# Mutating a minibinder against carbonic anhydrase-related protein

The target is carbonic anhydrase-related protein: MADLSFIEDTVAFPEKEEDEEEEEEGVEWGYEEGVEWGLVFPDANGEYQSPINLNSREARYDPSLLDVRLSPNYVVCRDCEVTNDGHTIQVILKSKSVLSGGPLPQGHEFELYEVRFHWGRENQRGSEHTVNFKAFPMELHLIHWNSTLFGSIDEAVGKPHGIAIIALFVQIGKEHVGLKAVTEILQDIQYKGKSKTIPCFNPNTLLPDPLLRDYWVYEGSLTIPPCSEGVTWILFRYPLTISQLQIEEFRRLRTHVKGAELVEGCDGILGDNFRPTQPLSDRVIRAAFQ

The starting minibinder is: MSIEEIVRRVKELIDEMYRAATSEEEEDFADRLAFELVEVMQDPEYDIEDIEKMIETVEGSELSEGLNDPKEELLERLRELL

The predicted pose of the binder on its target:
């Protein structure tokens, strides 16, 4: 996701932007002001945008999704970098973990590149996708790129069959042991631009139990600028749980560099970092279960 | 039945209750059961208290007649996990 790496500015069109810059500033974006990204990022005006509301009763069972089971082959990542980029927490994975099967082109491997998080300031909202118009407190994205067709995530973004994202809904309940490695260090990266290496992260801990891997599939876009299309979305039906204490660690994060003056009207708290749902248009959501 | 087979059947029964629901309240009930099942399965060594919580949720429900059979079997399966 090279465009995600290049788009690090977090403030949507500030009214008081006056700077003496030796270097050109990039276009800042954020979740304030009803999220009008299409003025700067033309792909955000596309026909097949994400996230969407999933109407579970209108999803169509597709038995071909079960001809080859969705197959995550993930390995433990050593020395994973966790970053606050002012929009989210990113976990960058350096070990080769691959996803194949299910809705993905036959014989293709998609390499896991990163995990991103979207959460609400309160428990009644936070997810990007909704199910029957109900939001979850958090949604995780496991972002993969087609390593069979392309040589890097940069090449894959915006291409047909280029990107696959597994979405995991999160409910409040018992502590998630696998996410503890991330939540323990969040206050060390409280401010935008901070990073910390964790010694060990196992992405398998994010996957639901094999008995709970019912999923929906649809074609859409990245949910952050540049909102490029060509994304296969795989949404597991059943949520994970994290504890109230764990989600509170995310809610202590900041959108700005430490010591920076806050933009008027912004409290600098990172949260509610979800894009509004987009029209389904003529897309059909498929279900890998009856 | 093995534990895995019992859990698979519990999942099937929750799905049946969701599909047979006649009101938003019954749909919400099936969703609540699904979320409780997630909590049970998130810990590979499940707690008896989690199973007891699910049983209480099911026993305390007032459901339409079409849900009586799956409710009764659901209780039977859950009690096998105690």
């Amino acid at each position: 996701m090279a465009d995600l790496s290049f788009i690090e500015d977090t403030v949507a069109f500030p009214e008081k932007e006056e700077d003496e810059e030796e270097e050109e500033e990039g276009v800042e974006w954020g979740y304030e002001e009803g999220v009008e990204w299409g003025l700067v990022f033309p792909d955000a005006n596309g026909e097949y945008q994400s996230p969407i509301n999933l109407n579970s009763r209108e999803a169509r069972y597709d038995p071909s999704l079960l001809d080859v089971r969705l197959s995550p082959n993930y390995v433990v990542c050593r020395d994973c970098e966790v970053t606050n980029d002012g929009h989210t927490i990113q976990v960058i994975l350096k070990s080769k973990s691959v996803l194949s099967g299910g809705p993905l082109p036959q014989g293709h491997e998609f390499e896991l590149y990163e995990v991103r998080f979207h959460w609400g300031r309160e428990n009644q909202r936070g997810s990007e996708h909704t199910v029957n118009f109900k939001a979850f407190p958090m949604e995780l994205h496991l972002i993969h790129w087609n390593s069979t067709l392309f040589g890097s995530i940069d090449e894959a973004v915006g291409k047909p069959h280029g990107i696959a994202i597994i979405a995991l809904f999160v409910q409040i309940g018992k502590e998630h042991v696998g996410l503890k490695a991330v939540t323990e260090i969040l206050q060390d990266i409280q401010y935008k631009g901070k990073s910390k290496t964790i010694p060990c992260f196992n992405p398998n801990t994010l996957l639901p139990d094999p008995l709970l891997r019912d999923y929906w599939v649809y074609e859409g876009s990245l949910t952050i600028p540049p909102c490029s299309e060509g994304v296969t979305w795989i949404l597991f039906r059943y949520p994970l749980t994290i504890s109230q204490l764990q989600i509170e660690e995310f809610r202590r994060l900041r959108t700005h560099v430490k010591g920076a003056e806050l933009v008027e009207g912004c409290d600098g708290i990172l949260g509610d970092n979800f894009r509004p749902t987009q029209p389904l248009s003529d897309r059909v959501i498929r279900a890998a279960f009856q | 039945m093995s534990i895995e087979e019992i859990v698979r059947r519990v999942k099937e029964l929750i799905d049946e209750m969701y599909r047979a629901a006649t009101s938003e309240e019954e749909e919400d009930f099936a969703d609540r059961l699904a979320f409780e099942l997630v909590e049970v399965m998130q810990d590979p060594e499940y707690d008896i208290e989690d199973i007891e919580k699910m049983i209480e949720t099911v026993e305390g429900s007032e459901l339409s007649e079409g849900l009586n059979d799956p409710k009764e079997e659901l209780l039977e399966r859950l009690r096998e996990l105690l």

All structures and effects on binding here are computed predictions, not measurements.

## Phe35Leu/Leu37Glu

Both mutations sit in the binder's second helix, where Phe35 rests against the target's Phe136, Gln171 and Pro239, and Leu37 grazes its Leu212. This candidate is predicted to bind about as tightly as the starting design, which stays in place.

Leu35 meets the target's Gln171 and Thr241, while Glu37 still only grazes Leu212. An aromatic ring at position 35 seems dispensable.

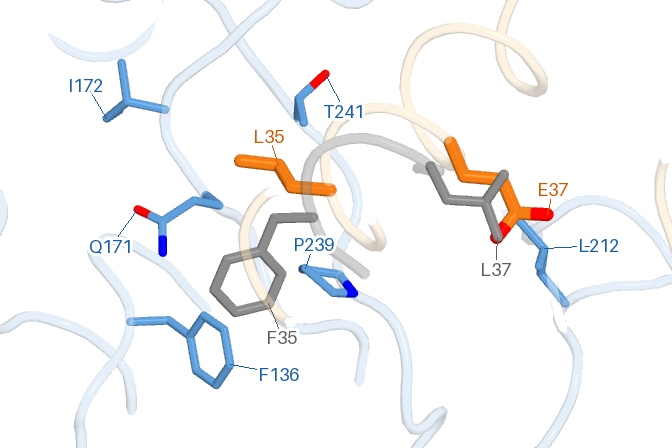
Phe35Leu/Leu37Glu near Phe136, Gln171, Leu212 and Pro239, with old side chains gray, new ones orange and target residues blue. Only one of the repeated predictions is pictured each time, with dashes for its possible hydrogen bonds; the text counts only contacts that most of the models share.

## Phe35Asn

Here the same ring, lying against the target's Phe136, Gln171 and Pro239, gives way to a small, neutral amide. Phe35Asn is predicted to roughly preserve affinity and is not kept.

Asn35 only skims Gln171 and Pro239, and binder Asp28 loses its salt bridge to target Lys134. Even close packing appears optional at position 35.

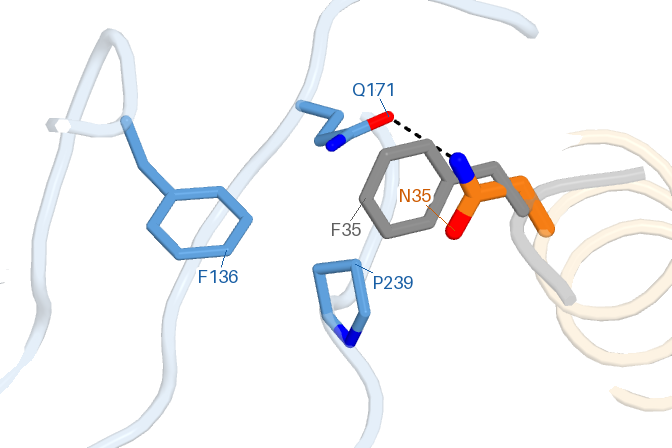
Phe35Asn with the target's Phe136, Gln171 and Pro239.

## Val7Lys/Gln42Ala

In the binder's first helix, Val7 leans on target Leu211. In its second, Gln42 hydrogen-bonds to the backbone and side chain of target Thr241. Predicted binding improves, and this pair becomes the best design so far.

Lys7 just brushes Leu211, Ala42 has no lasting contact, and binder Tyr18 now lies against target Arg237. Perhaps the glutamine's hydrogen bonds did not repay the cost of shedding water, but the contacts offer no clear explanation, and neither mutation can be credited alone.

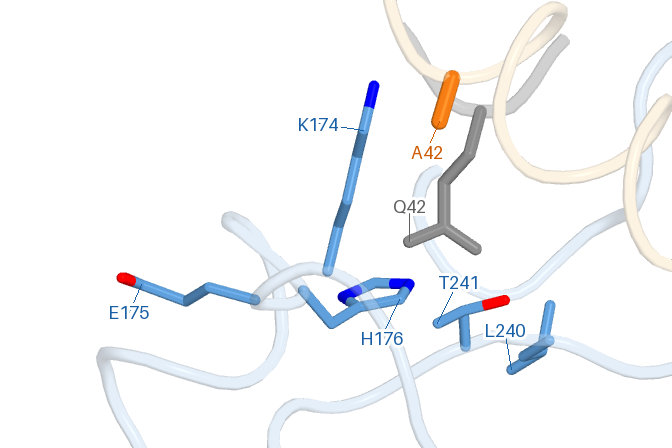
Gln42Ala with the target's Lys174, His176 and Thr241.

## Val38Leu

Val38, on the binder's second helix, sits against target Leu212. Leucine here is expected to make a far poorer binder than the best design so far, so valine stays.

Leu38 reaches the target's Tyr238 and Pro239 as well as Leu212. More contact need not mean a better fit: the longer side chain probably crowds a space that suits valine.

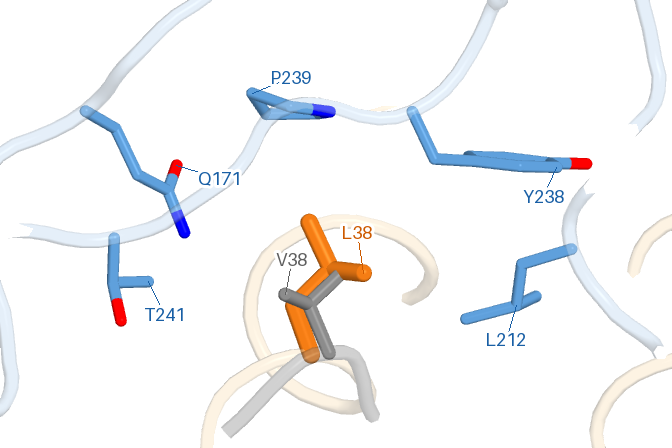
Val38Leu with the target's Leu212, Tyr238 and Pro239.

## Met41Val

One turn along, binder Met41 touches the target's Asp209, Leu211 and Leu212. With valine in its place, modelled binding is comparable, and methionine is retained.

Val41 gives up Leu211 but still meets Asp209 and Leu212, suggesting that a shorter hydrophobic side chain covers enough of this patch.

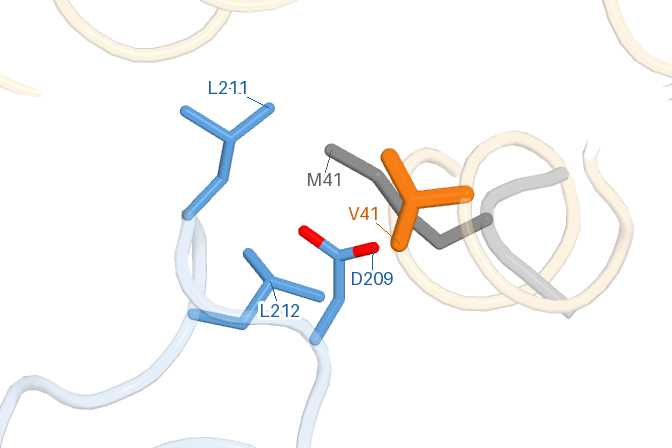
Met41Val with the target's Asp209, Leu211 and Leu212.

## Asp15Arg/Asp50Tyr

Asp15, in the binder's first helix, lies near the like-charged target Asp214. Asp50, in its third, forms a salt bridge with target Lys174. The double mutant is predicted to bind far less tightly than the best design so far and is dropped.

The binder can no longer be placed reliably on the target, so there are no new contacts to interpret. Arginine might be repelled by the nearby target Arg237, though this candidate cannot separate the two mutations.

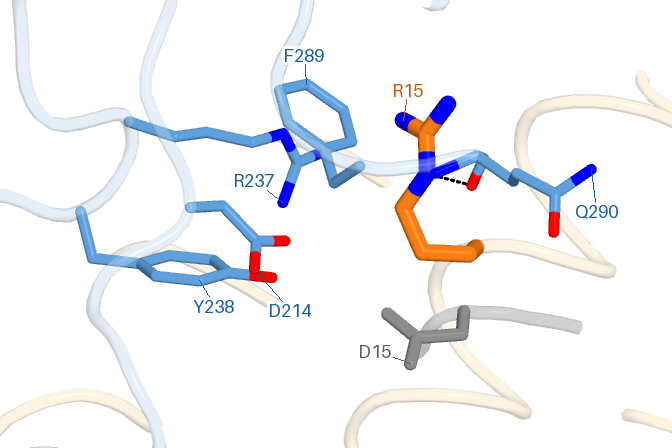
Asp15Arg with the target's Asp214, Arg237 and Tyr238.

## Lys7Tyr

Binder Lys7 makes only glancing contact with target Leu211. Lys7Tyr is predicted to leave affinity about the same, so lysine carries forward.

Tyr7 touches Leu211 just as lightly. Elsewhere, binder Asp15 regains its links to the target's Arg237 and Tyr238, while binder Val38 loses target Leu212. Position 7 seems too peripheral for a ring to add much.

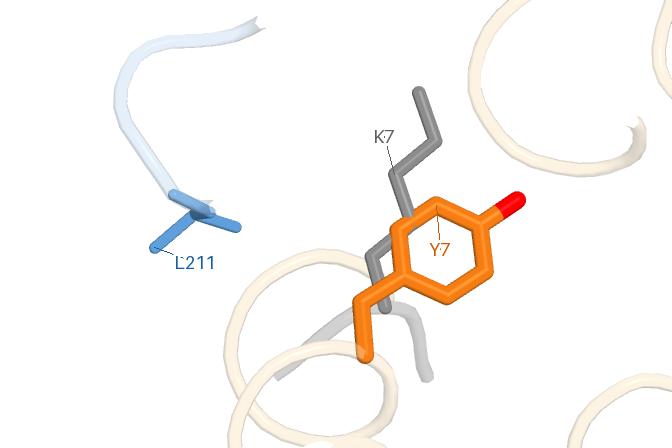
Lys7Tyr with the target's Leu211.

## Glu36Gln

Glu36, in the binder's second helix, has no persistent contact with the target. The computed effect of changing it to glutamine is better binding, making this the best design so far.

Gln36 has no regular partner either, and binder Glu39 stops packing against target Lys174. The contacts do not explain the gain. Removing a charge may ease repulsion within this acidic helix.

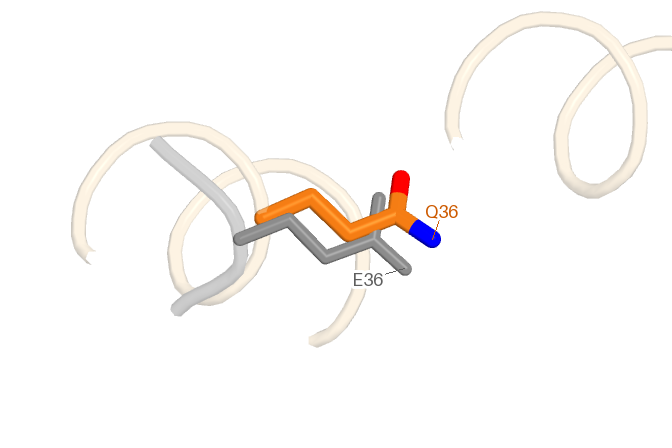
Glu36Gln, with no target residue close enough to draw.

## Ala34Gly

Ala34, in the same binder helix, rests on target Tyr238. Removing its methyl group is predicted to give a better binder, and Ala34Gly joins the best design so far.

Gly34 scarcely meets Tyr238, but binder Asp15 forms a salt bridge with target Arg237, and binder Arg19 settles against target Gln290. Glycine usually destabilizes a helix, yet here the extra room may let the binder seat itself more favorably.

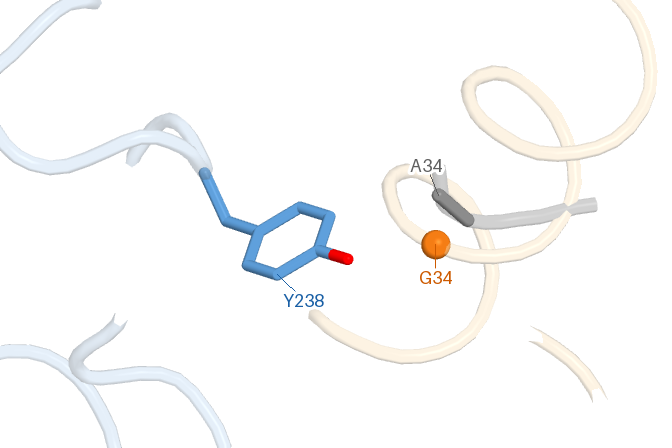
Ala34Gly with the target's Tyr238.

## Arg8Lys

Arg8, in the binder's first helix, lies against target Leu211. If it becomes lysine, binding is expected to be comparable, so arginine stays.

Lys8 keeps the same contact. Both side chains have a hydrocarbon stretch beneath a charged tip, which is probably what suits the leucine.

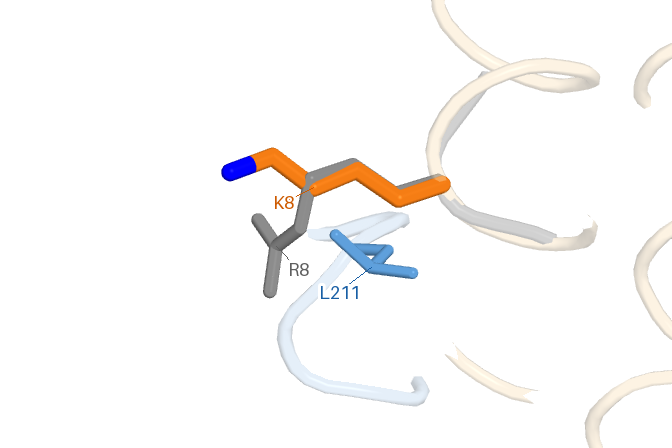
Arg8Lys with the target's Leu211.

## Arg8Leu/Met41Lys

These binder positions share a target patch: Arg8 touches Leu211, while Met41 spans Asp209, Leu211 and Leu212. The candidate is predicted to bind less tightly than the best design so far and is set aside.

Leu8 holds on to Leu211, but Lys41 has no stable contact. A charge facing these leucines is the likelier problem, although neither mutation is tested alone.

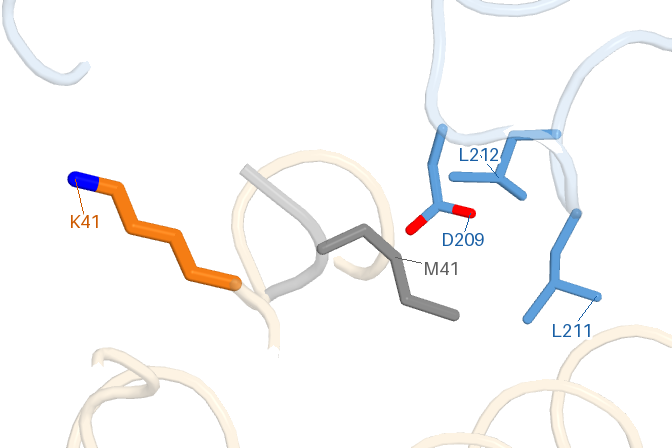
Met41Lys with the target's Asp209, Leu211 and Leu212.

## Leu37Trp

Binder Leu37 lightly touches target Leu212. Compared with the best design so far, Leu37Trp is predicted to reduce affinity, and it is not adopted.

Trp37 still only brushes Leu212, while binder Val38 picks up target Tyr238, so the contacts leave the loss unexplained. Since glutamate was tolerated here alongside Phe35Leu, bulk may be the trouble.

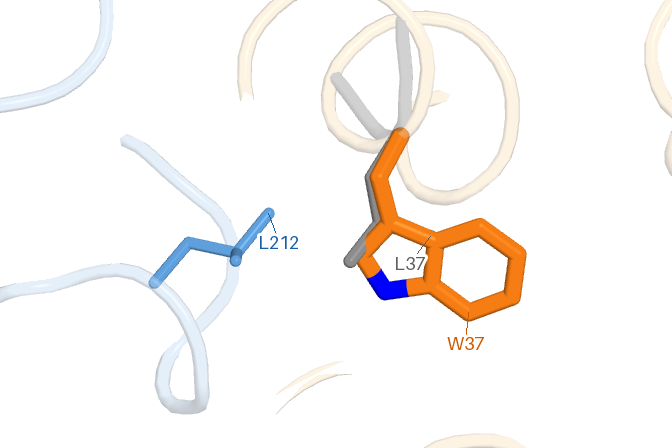
Leu37Trp with the target's Leu212.

## Asp50Tyr

Binder Asp50, the salt-bridge partner of target Lys174, now changes by itself. Predicted binding is on par with the best design so far, which keeps its aspartate.

Tyr50 lies against Lys174, which also trades a salt bridge with binder Asp47 for one with binder Asp43. Neighboring acids seem able to compensate. This points to Asp15Arg as the main liability in the earlier pair, though the surrounding design has since changed.

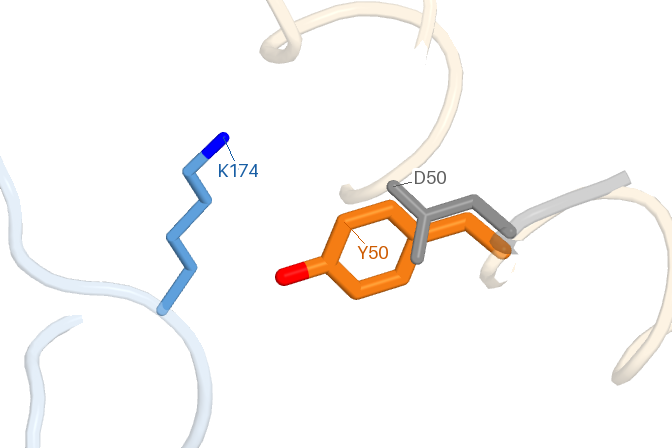
Asp50Tyr with the target's Lys174.

## Phe35Asp

Binder Phe35 now contacts the target's Phe136, Tyr238 and Pro239, and its backbone hydrogen-bonds to target Gln171. Aspartate here is expected to make a poorer binder, so phenylalanine remains.

Asp35 retains only Pro239, and binder Asp28 loses its salt bridge to target Lys134. The similarly sized asparagine was tolerated in the starting design despite losing that same bridge, so the probable cost is placing a negative charge against a largely nonpolar surface.

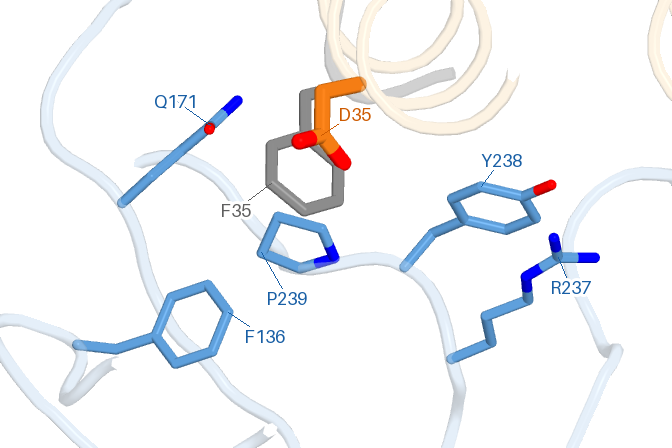
Phe35Asp with the target's Phe136, Gln171, Tyr238 and Pro239.

## Tyr18Glu/Gly34Leu

Tyr18, in the binder's first helix, skims the target's Ser56 and Arg237, while binder Gly34 grazes target Tyr238. With both mutations made, predicted binding is far poorer, and neither is kept.

Glu18 forms a salt bridge with Arg237 and Leu34 presses on Tyr238, but binder Asp31 loses its own bridge to Arg237. Leucine may wedge the surfaces apart, consistent with glycine outperforming alanine, though Tyr18Glu could share the blame.

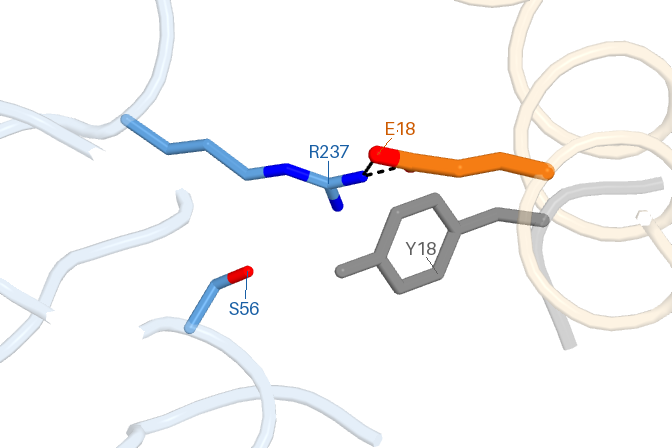
Tyr18Glu with the target's Ser56 and Arg237.

## Val7Lys/Ala34Gly/Glu36Gln/Gln42Ala

The best design overall carries these four mutations and is predicted to bind far better than the start, with a confidently modelled interface.

Its sequence is: MSIEEIKRRVKELIDEMYRAATSEEEEDFADRLGFQLVEVMADPEYDIEDIEKMIETVEGSELSEGLNDPKEELLERLRELL

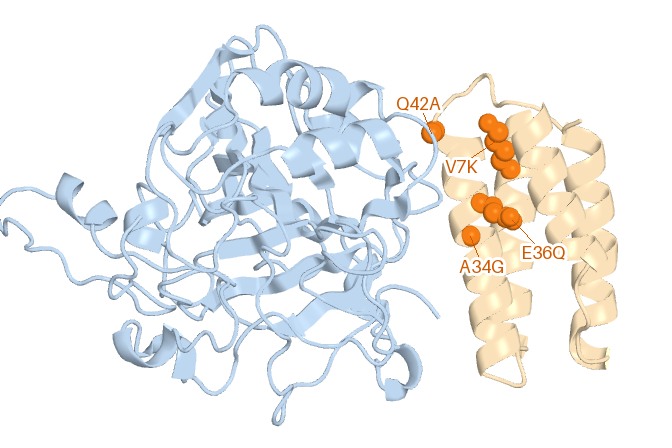
The whole final complex, with the target pale blue, the binder pale orange and side chains that differ from the start as orange spheres.

## What this target wants from a binder

The predictions favor a closely fitted, nonpolar center on the binder's second helix. There, Phe35, Val38 and Met41 cover the target's Phe136, Leu211, Leu212, Tyr238 and Pro239. Position 34 does best with glycine, and 38 much prefers valine to leucine. Position 41 accepts either hydrophobic methionine or valine, while 35 tolerates smaller neutral side chains.

Complementary charges surround this center. The binder's Lys11 pairs with target Asp214, its Asp15 and Asp31 with target Arg237, its Glu27 with target Arg57, and its Asp28 with target Lys134. Binder Asp47 and Asp50 meet target Lys174, although Asp50 is replaceable. Neutral Gln36 is also favored in the binder, as is the combination of Lys7 and Ala42.

The predictions argue against extra bulk at binder positions 37 and 38 and a negative charge at 35. Less certainly, because the evidence comes from paired mutations, they also disfavor a large residue at 34 and positive charges at 15 and 41.